User: The target is a type II toxin-antitoxin system VapC family toxin from the TACK group, possibly just one domain of it.

Target sequence: MLFDTRYFWAVFTTKNPEQLSKLRSILDESKNAFASTVSLYEIYKLTLSDEDRTVADLRVDSVKKEFTIVDVDPEIAEEGARISHRVKVPMADALIMATARKLRVPCATDDPHFTEVKRVWI

Starting minibinder: DIEELEEELKLYLNQMQVVIEEKKDYLKKKYGIELKIDEDMSADEYTKELKKLEEKLEGDEDARSFLFFLRAAVHQFLAVRKKIKKRKKKKKQ

In silico complex, binder last:
């Protein structure tokens, strides 16, 4: 399963115990947990704005420790461009969807615009 | 607002306790580990305990979610506690 930036952000920021319990169960049920380097970029940037560098380093390090990180290679870049051409989504979302398509895995997300992949709702 | 931060502190402490309670039987049965939360532990002490735990659980895929969510709760708890201390210093000045 490829975990979208929204999954990680919900884990780090939710104050709802029921949401947190669901986020745990989704990860528990995943055999292979992937995250894109694009999500590392977004988590770090959002955390710098919301907290500080110390918290940003800790969050991204924690994702690196528990998830298999997938780089944007030429194949993913080209597929992301094709997705962006077909649907109106930000570049980050297109690249994350392209990553999930290359890996042939569903995507854990709450974004209804993730129409190019199978979704596990968070 | 110090009162809002103190409510957040309680929230993240509770999240730590929930994550630990859910995994306590597994940790005791497989590793002989009994975790106790001491909310007064320093940031360095929390870091050392997390590192010890990570080393013991290395390679255990059934501990992945526990480690990820425990770190998230601990890191956020420490961040909020630091904000409270900073706010109390400014108020005293």
């Amino acid at each position: 399963m490829l975990f979208d930036t929204r999954y990680f952000w919900a884990v780090f920021t939710t104050k709802n115990p029921e949401q947190l319990s669901k986020l745990r169960s989704i990860l528990d049920e995943s055999k292979n947990a992937f995250a894109s380097t694009v999500s590392l970029y977004e988590i770090y940037k959002l955390t710098l704005s919301d907290e500080d560098r110390t918290v940003a380093d800790l969050r991204v390090d924690s994702v690196k420790k528990e998830f298999t990180i997938v780089d944007v290679d030429p194949e993913i870049a080209e597929e992301g461009a094709r997705i962006s051409h077909r649907v109106k989504v930000p570049m980050a979302d297109a690249l994350i969807m392209a990553t999930a398509r290359k890996l042939r895995v569903p995507c854990a997300t709450d974004d209804p615009h993730f129409t190019e992949v199978k979704r596990v709702w968070i | 607002d110090i009162e809002e931060l103190e409510e957040e502190l309680k929230l993240y402490l509770n999240q730590m306790q929930v994550v630990i309670e859910e995994k306590k039987d597994y940790l005791k049965k497989k590793y002989g580990i009994e975790l106790k939360i001491d909310e007064d532990m320093s940031a360095d002490e929390y870091t050392k305990e997390l590192k010890k735990l990570e080393e013991k659980l290395e390679g255990d895929e059934d501990a992945r979610s526990f480690l990820f969510f425990l770190r998230a709760a601990v890191h956020q708890f420490l961040a909020v506690r630091k904000k409270i201390k900073k706010r109390k210093k400014k108020k005293k000045q």

Where do they meet?

Reply: On a mostly helical face of the target, where hydrophobic F8, V11, F12, L20, L23 and L27 are bordered by charged K15, R24, D28, R59, K65 and E66. The binder lays helix 3 across it, with helix 1 alongside. All structures here are computed, and so is every verdict on whether an edit helps binding; nothing is measured.

User: What happens with V19Y and F68N in the binder?

Reply: Predicted affinity falls sharply, and the mutant has no reliable pose. V19 in helix 1 only grazes target R24, whereas F68 in helix 3 nestles among target F8, V11, F12, L27, V63 and F67. Putting a small polar amide in that hydrophobic pocket is the likelier cause.

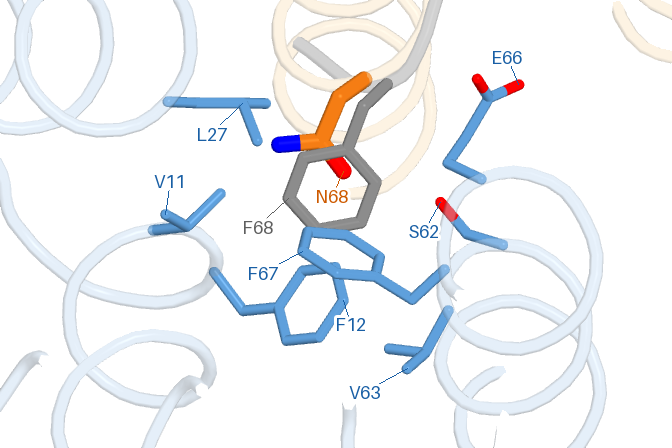
F68N by target V11, F12, L27 and F67, with the old side chain gray, the new one orange and target residues blue. Throughout, dashed lines are the polar contacts of just the one model drawn; the description keeps to bonds found in a majority of the models.

User: And E22D with F69M?

Reply: The mutant ranks worse. In helix 1, the shorter D22 keeps the salt bridge to target R24. In helix 3, M69 retains the ring's contacts with target V11, L23 and R24 but loses L20. A flexible chain may fill this spot less well.

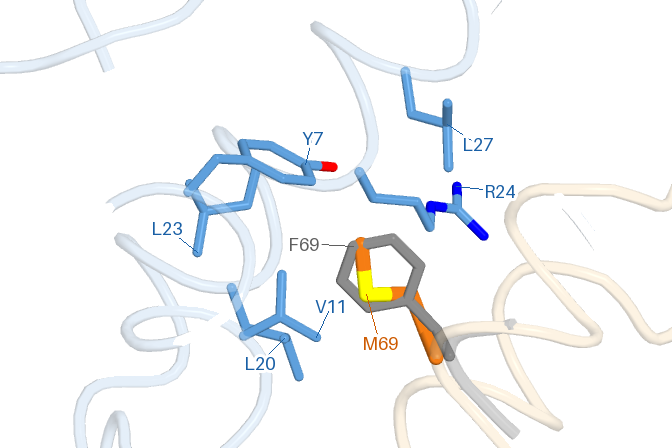
F69M with target V11, L20, L23 and R24.

User: How do F69L and R71L fare?

Reply: Predicted affinity is much lower, with no dependable placement on the target. The edits remove both the aromatic ring at 69 and the helix 3 arginine that pairs with target E66. Either loss could matter.

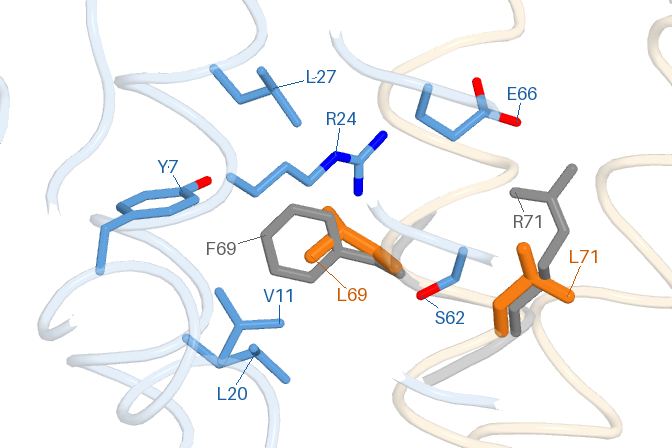
F69L and R71L with target V11, L20, S62 and E66.

User: What about S65G and Q76V?

Reply: This one ranks far worse. In helix 3, S65 rests on target L27 and hydrogen-bonds to D28, while glycine hardly reaches either. V76 gives up a hydrogen bond to target R59 and finds no lasting partner. Both new residues also tend to be poor helix formers, which may add to the cost.

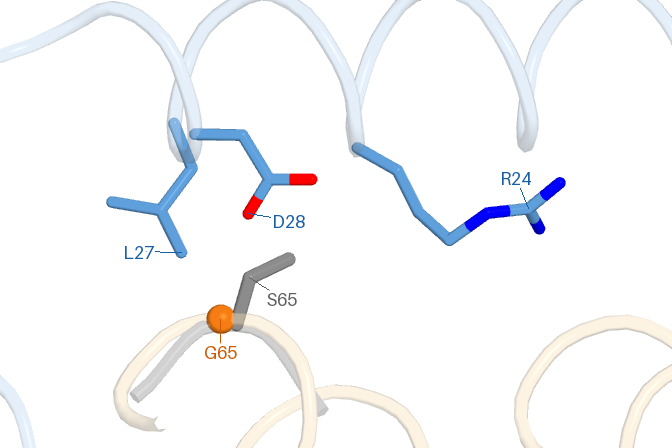
S65G beside target R24, L27 and D28.

User: Suppose the edits are F68R and R71W.

Reply: Predicted affinity drops steeply, and no trustworthy pose emerges. Arginine would bring a charge into the hydrophobic pocket that F68 fills, and tryptophan cannot replace the salt bridge from R71 to target E66.

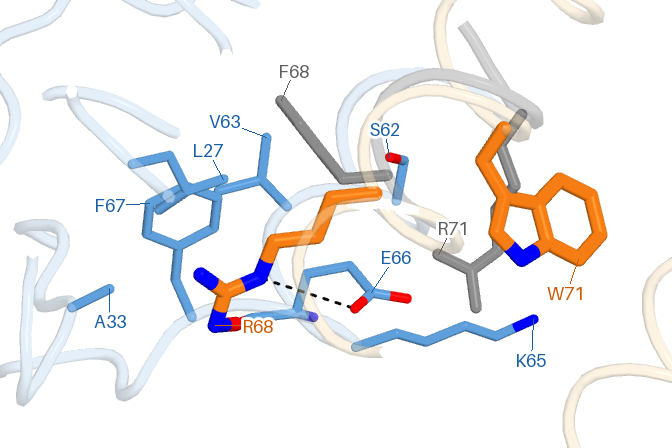
F68R and R71W with target L27, V63, E66 and F67.

User: What do V18Y and A72L do?

Reply: They lower predicted affinity, despite new contacts. In helix 1, V18 only skims target R24, while Y18 lies against target P17 and L20. In helix 3, L72 keeps alanine's contact with target F12 and adds R59. But binder E8 leaves target K15 and approaches the like-charged target E51, so the added bulk may shift the binder unfavorably.

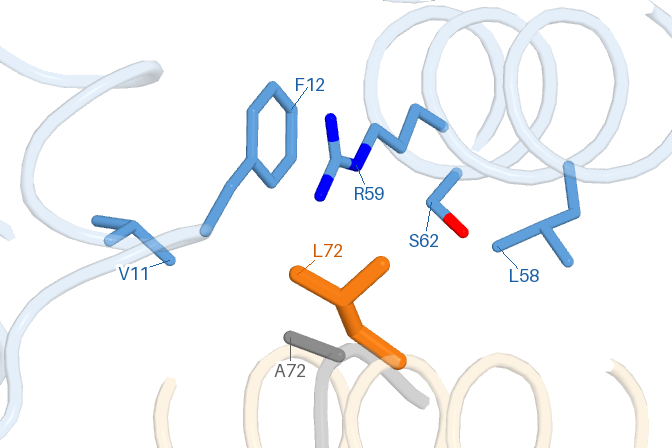
A72L near target F12, L58 and R59.

User: And L11R with R71I?

Reply: The mutant ranks much worse and cannot be placed with confidence. L11 in helix 1 leans on target K15, so arginine there would set two positive charges together. Isoleucine at 71 also removes the charge that pairs with target E66.

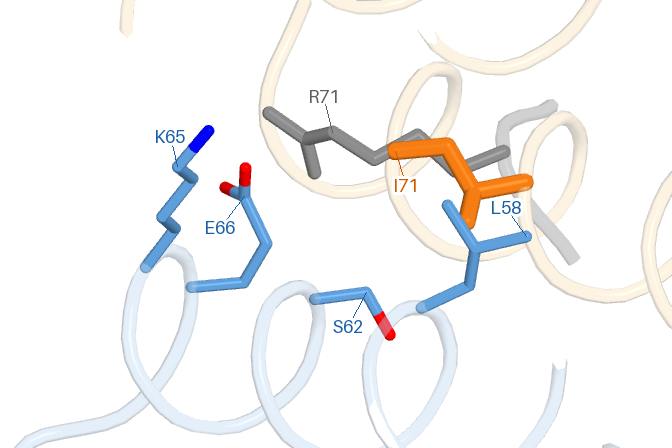
R71I with target S62, K65 and E66.

User: How about E8S and A73M?

Reply: Predicted affinity rises, and this mutant becomes the working design. In helix 1, S8 trades a salt bridge with target K15 for a hydrogen bond. In helix 3, A73 has no stable partner, but M73 reaches target L20, which binder F69 lets go. Binder L11 also gains target P17, and binder Q15 hydrogen-bonds to target R24. The new hydrophobic packing plausibly helps, though neither edit is tested alone.

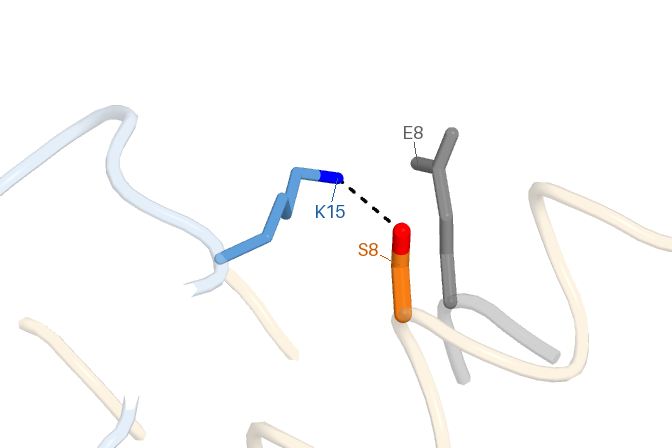
E8S beside target K15.

User: On that design, what do S65Y and H75V give?

Reply: Lower predicted affinity. Y65 sits against target L27 and A33 but loses D28, and binder R64 loses its hydrogen bond to the backbone of target S30, suggesting the ring crowds this corner. Farther along helix 3, V75 keeps histidine's contact with target L58 and adds V55.

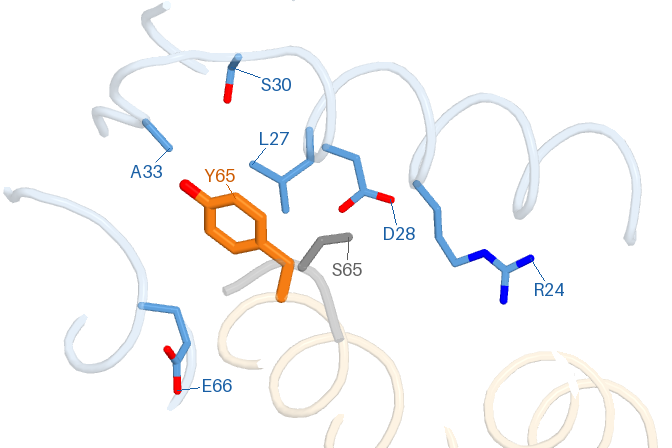
S65Y among target L27, D28, S30 and A33.

User: What about R64Q and F69M?

Reply: Predicted affinity falls a long way. R64 in helix 3 hydrogen-bonds to the backbone of target S30 and lies along A33 and E66; the shorter glutamine manages just a backbone hydrogen bond to E66. M69 touches the same target residues as the ring did, so lost reach at 64 and a looser fit at 69 may both contribute.

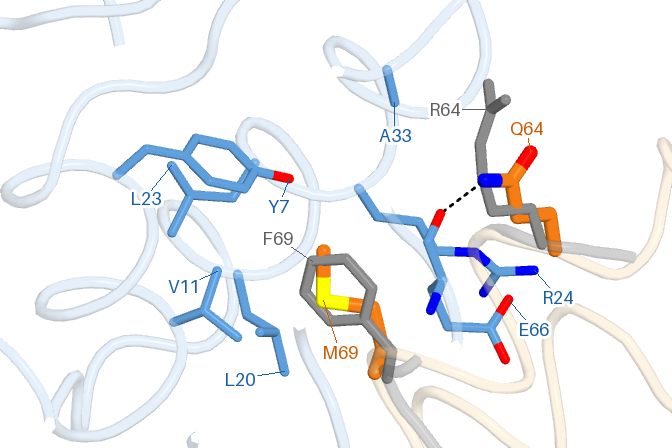
F69M and R64Q with target V11, L23, R24, A33 and E66.

User: And V18L with Q76R?

Reply: That mutant ranks worse. L18, like valine, only brushes target R24. Q76, which now rests on target F12, becomes an arginine that hydrogen-bonds to the backbone of target V11 and T14. Meanwhile helix 1 loses its contact with target P17 and a hydrogen bond to R24, perhaps offsetting the gain.

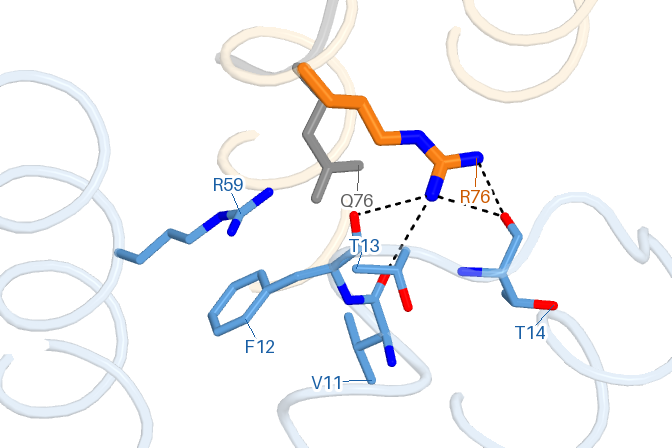
Q76R near target V11, F12 and T14.

User: What comes of R64W and L67M?

Reply: Predicted affinity is lower. W64 covers target L27 and A33, but it gives up E66 and the backbone hydrogen bond to S30, hinting that this edge suits a long polar side chain. Position 67 in helix 3 scarcely meets target E66 as either leucine or methionine.

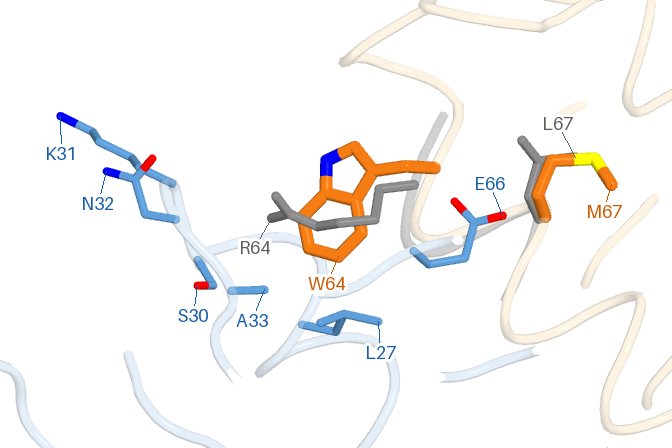
R64W and L67M with target L27, S30, A33 and E66.

User: How do S8Q and F69V compare?

Reply: They rank far below the working design. Q8 loses serine's hydrogen bond to target K15. V69 contacts target L20 and R24 but no longer V11 or L23, so it seems too short to fill the ring's place.

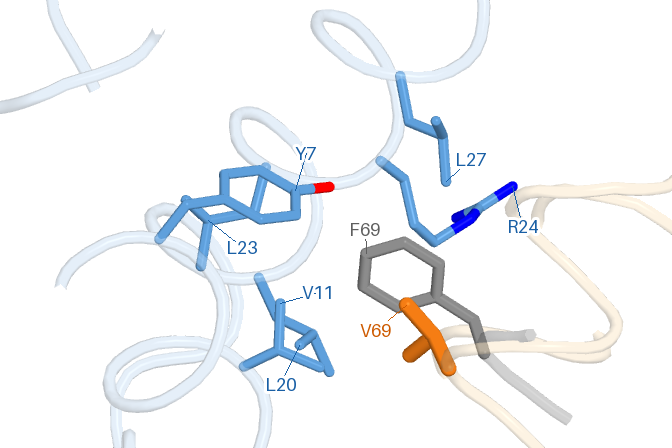
F69V with target V11, L20, L23 and R24.

User: And E22A with A72R?

Reply: Predicted affinity falls. R72 keeps alanine's contact with target F12, adds V11, and hydrogen-bonds to the backbone of both and of T14. A22, however, forfeits the salt bridge to target R24, and binder Q15 releases R24 too. Those losses may outweigh the new bonds.

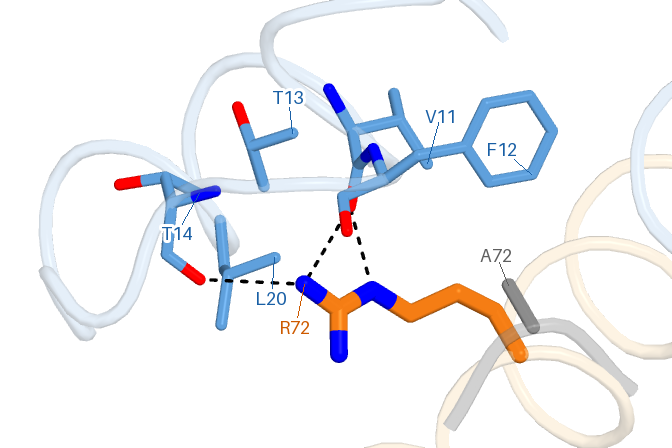
A72R beside target V11, F12 and T14.

User: What do E22D and F69M do on the current working design?

Reply: Here predicted affinity is far lower. D22 still pairs with target R24, and M69 keeps target V11, L23 and R24. Binder L11 slips off target P17, and binder Q15 and V19 lose contacts with R24, but these changes don't clearly explain so large a drop.

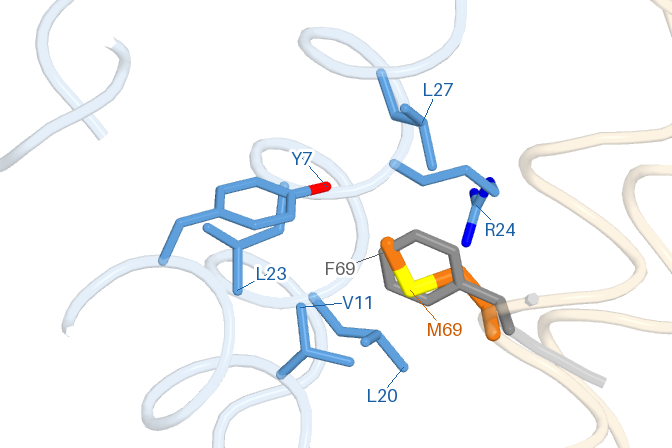
F69M among target V11, L20, L23 and R24.

User: What about L11F and S65A?

Reply: The mutant ranks better and takes over as the working design, keeping S8 and M73. F11 holds leucine's contacts with target K15 and P17 and extends to L20, which binder F69 also regains. A65 stays against target L27 and D28 without serine's hydrogen bond, so that bond looks dispensable. Fuller burial of L20 and alanine's liking for helices could each help.

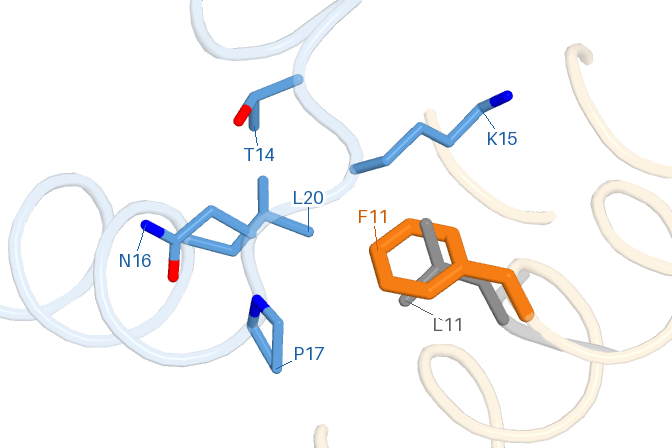
L11F with target K15, P17 and L20.

User: From there, what do F11V and M73W do?

Reply: Predicted affinity falls heavily. The binder's new valine touches only target K15, giving up P17 and L20. W73 meets target L20 as methionine does, but binder F69 loses it. Both too little bulk at 11 and too much at 73 are possible causes.

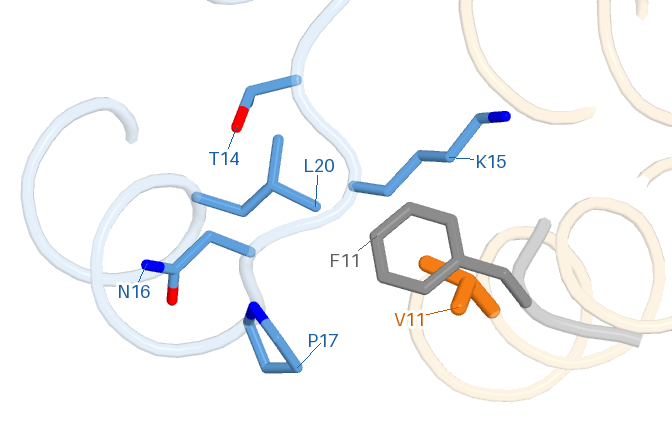
F11V with target K15, P17 and L20.

User: And F11P with R64K?

Reply: This mutant ranks worse. P11 keeps only target K15, and proline may distort helix 1, where S8 loses its hydrogen bond to that lysine. K64 stays on target L27 and E66 but loses A33 and arginine's backbone hydrogen bonds to S30 and E66. Positive charge alone apparently doesn't reproduce that hold.

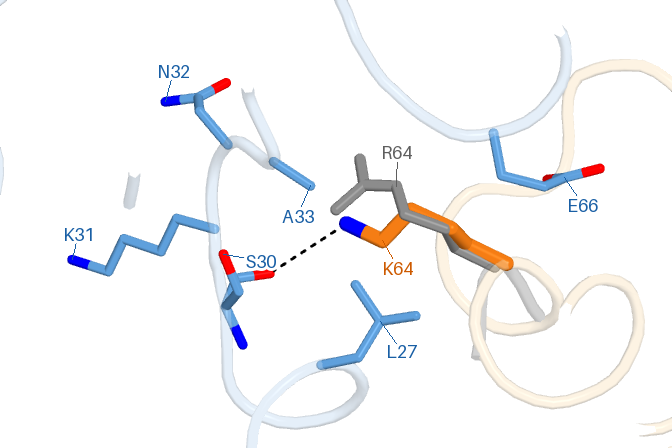
R64K near target L27, S30, A33 and E66.

User: Which design comes out best overall?

Reply: The one carrying E8S, L11F, S65A and A73M. It ranks better than the start, and its predicted interface is confident.

Final sequence: DIEELEESLKFYLNQMQVVIEEKKDYLKKKYGIELKIDEDMSADEYTKELKKLEEKLEGDEDARAFLFFLRAMVHQFLAVRKKIKKRKKKKKQ

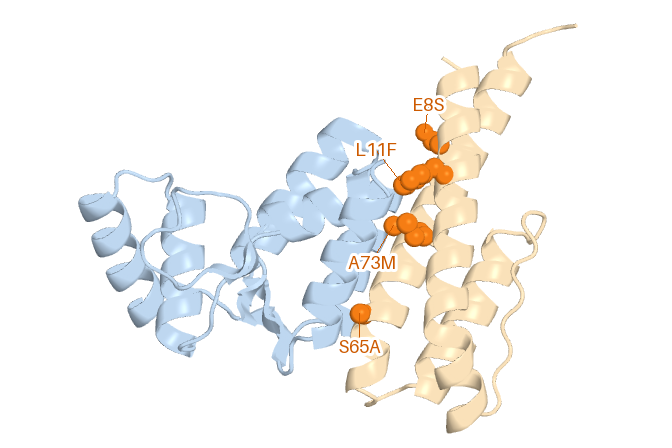
The final complex, with the target pale blue, the binder pale orange and side chains that differ from the start as orange spheres.

User: So what does this target want from a binder?

Reply: Edits come in pairs, so preferences at single positions are inferences. The predictions favor a hydrophobic center on helix 3, with binder F68 in the pocket around target F8, F12, L27 and F67, and binder F69 against target V11, L20 and L23. Binder F11 and M73 extend that cover over target L20, while a small alanine fits at both 65 and 72.

Around the rim, they favor binder R64 for the target backbone at S30 and E66, R71 for target S62 and E66, and E22 for target R24, with serine at 8 accepted beside target K15.

They argue against polar or charged residues at 68, nonaromatic replacements at 69, losing either arginine, and valine, proline or arginine at 11. Glycine or tyrosine at 65 and extra bulk at 72 also look unpromising, since new contacts can come at the expense of existing ones.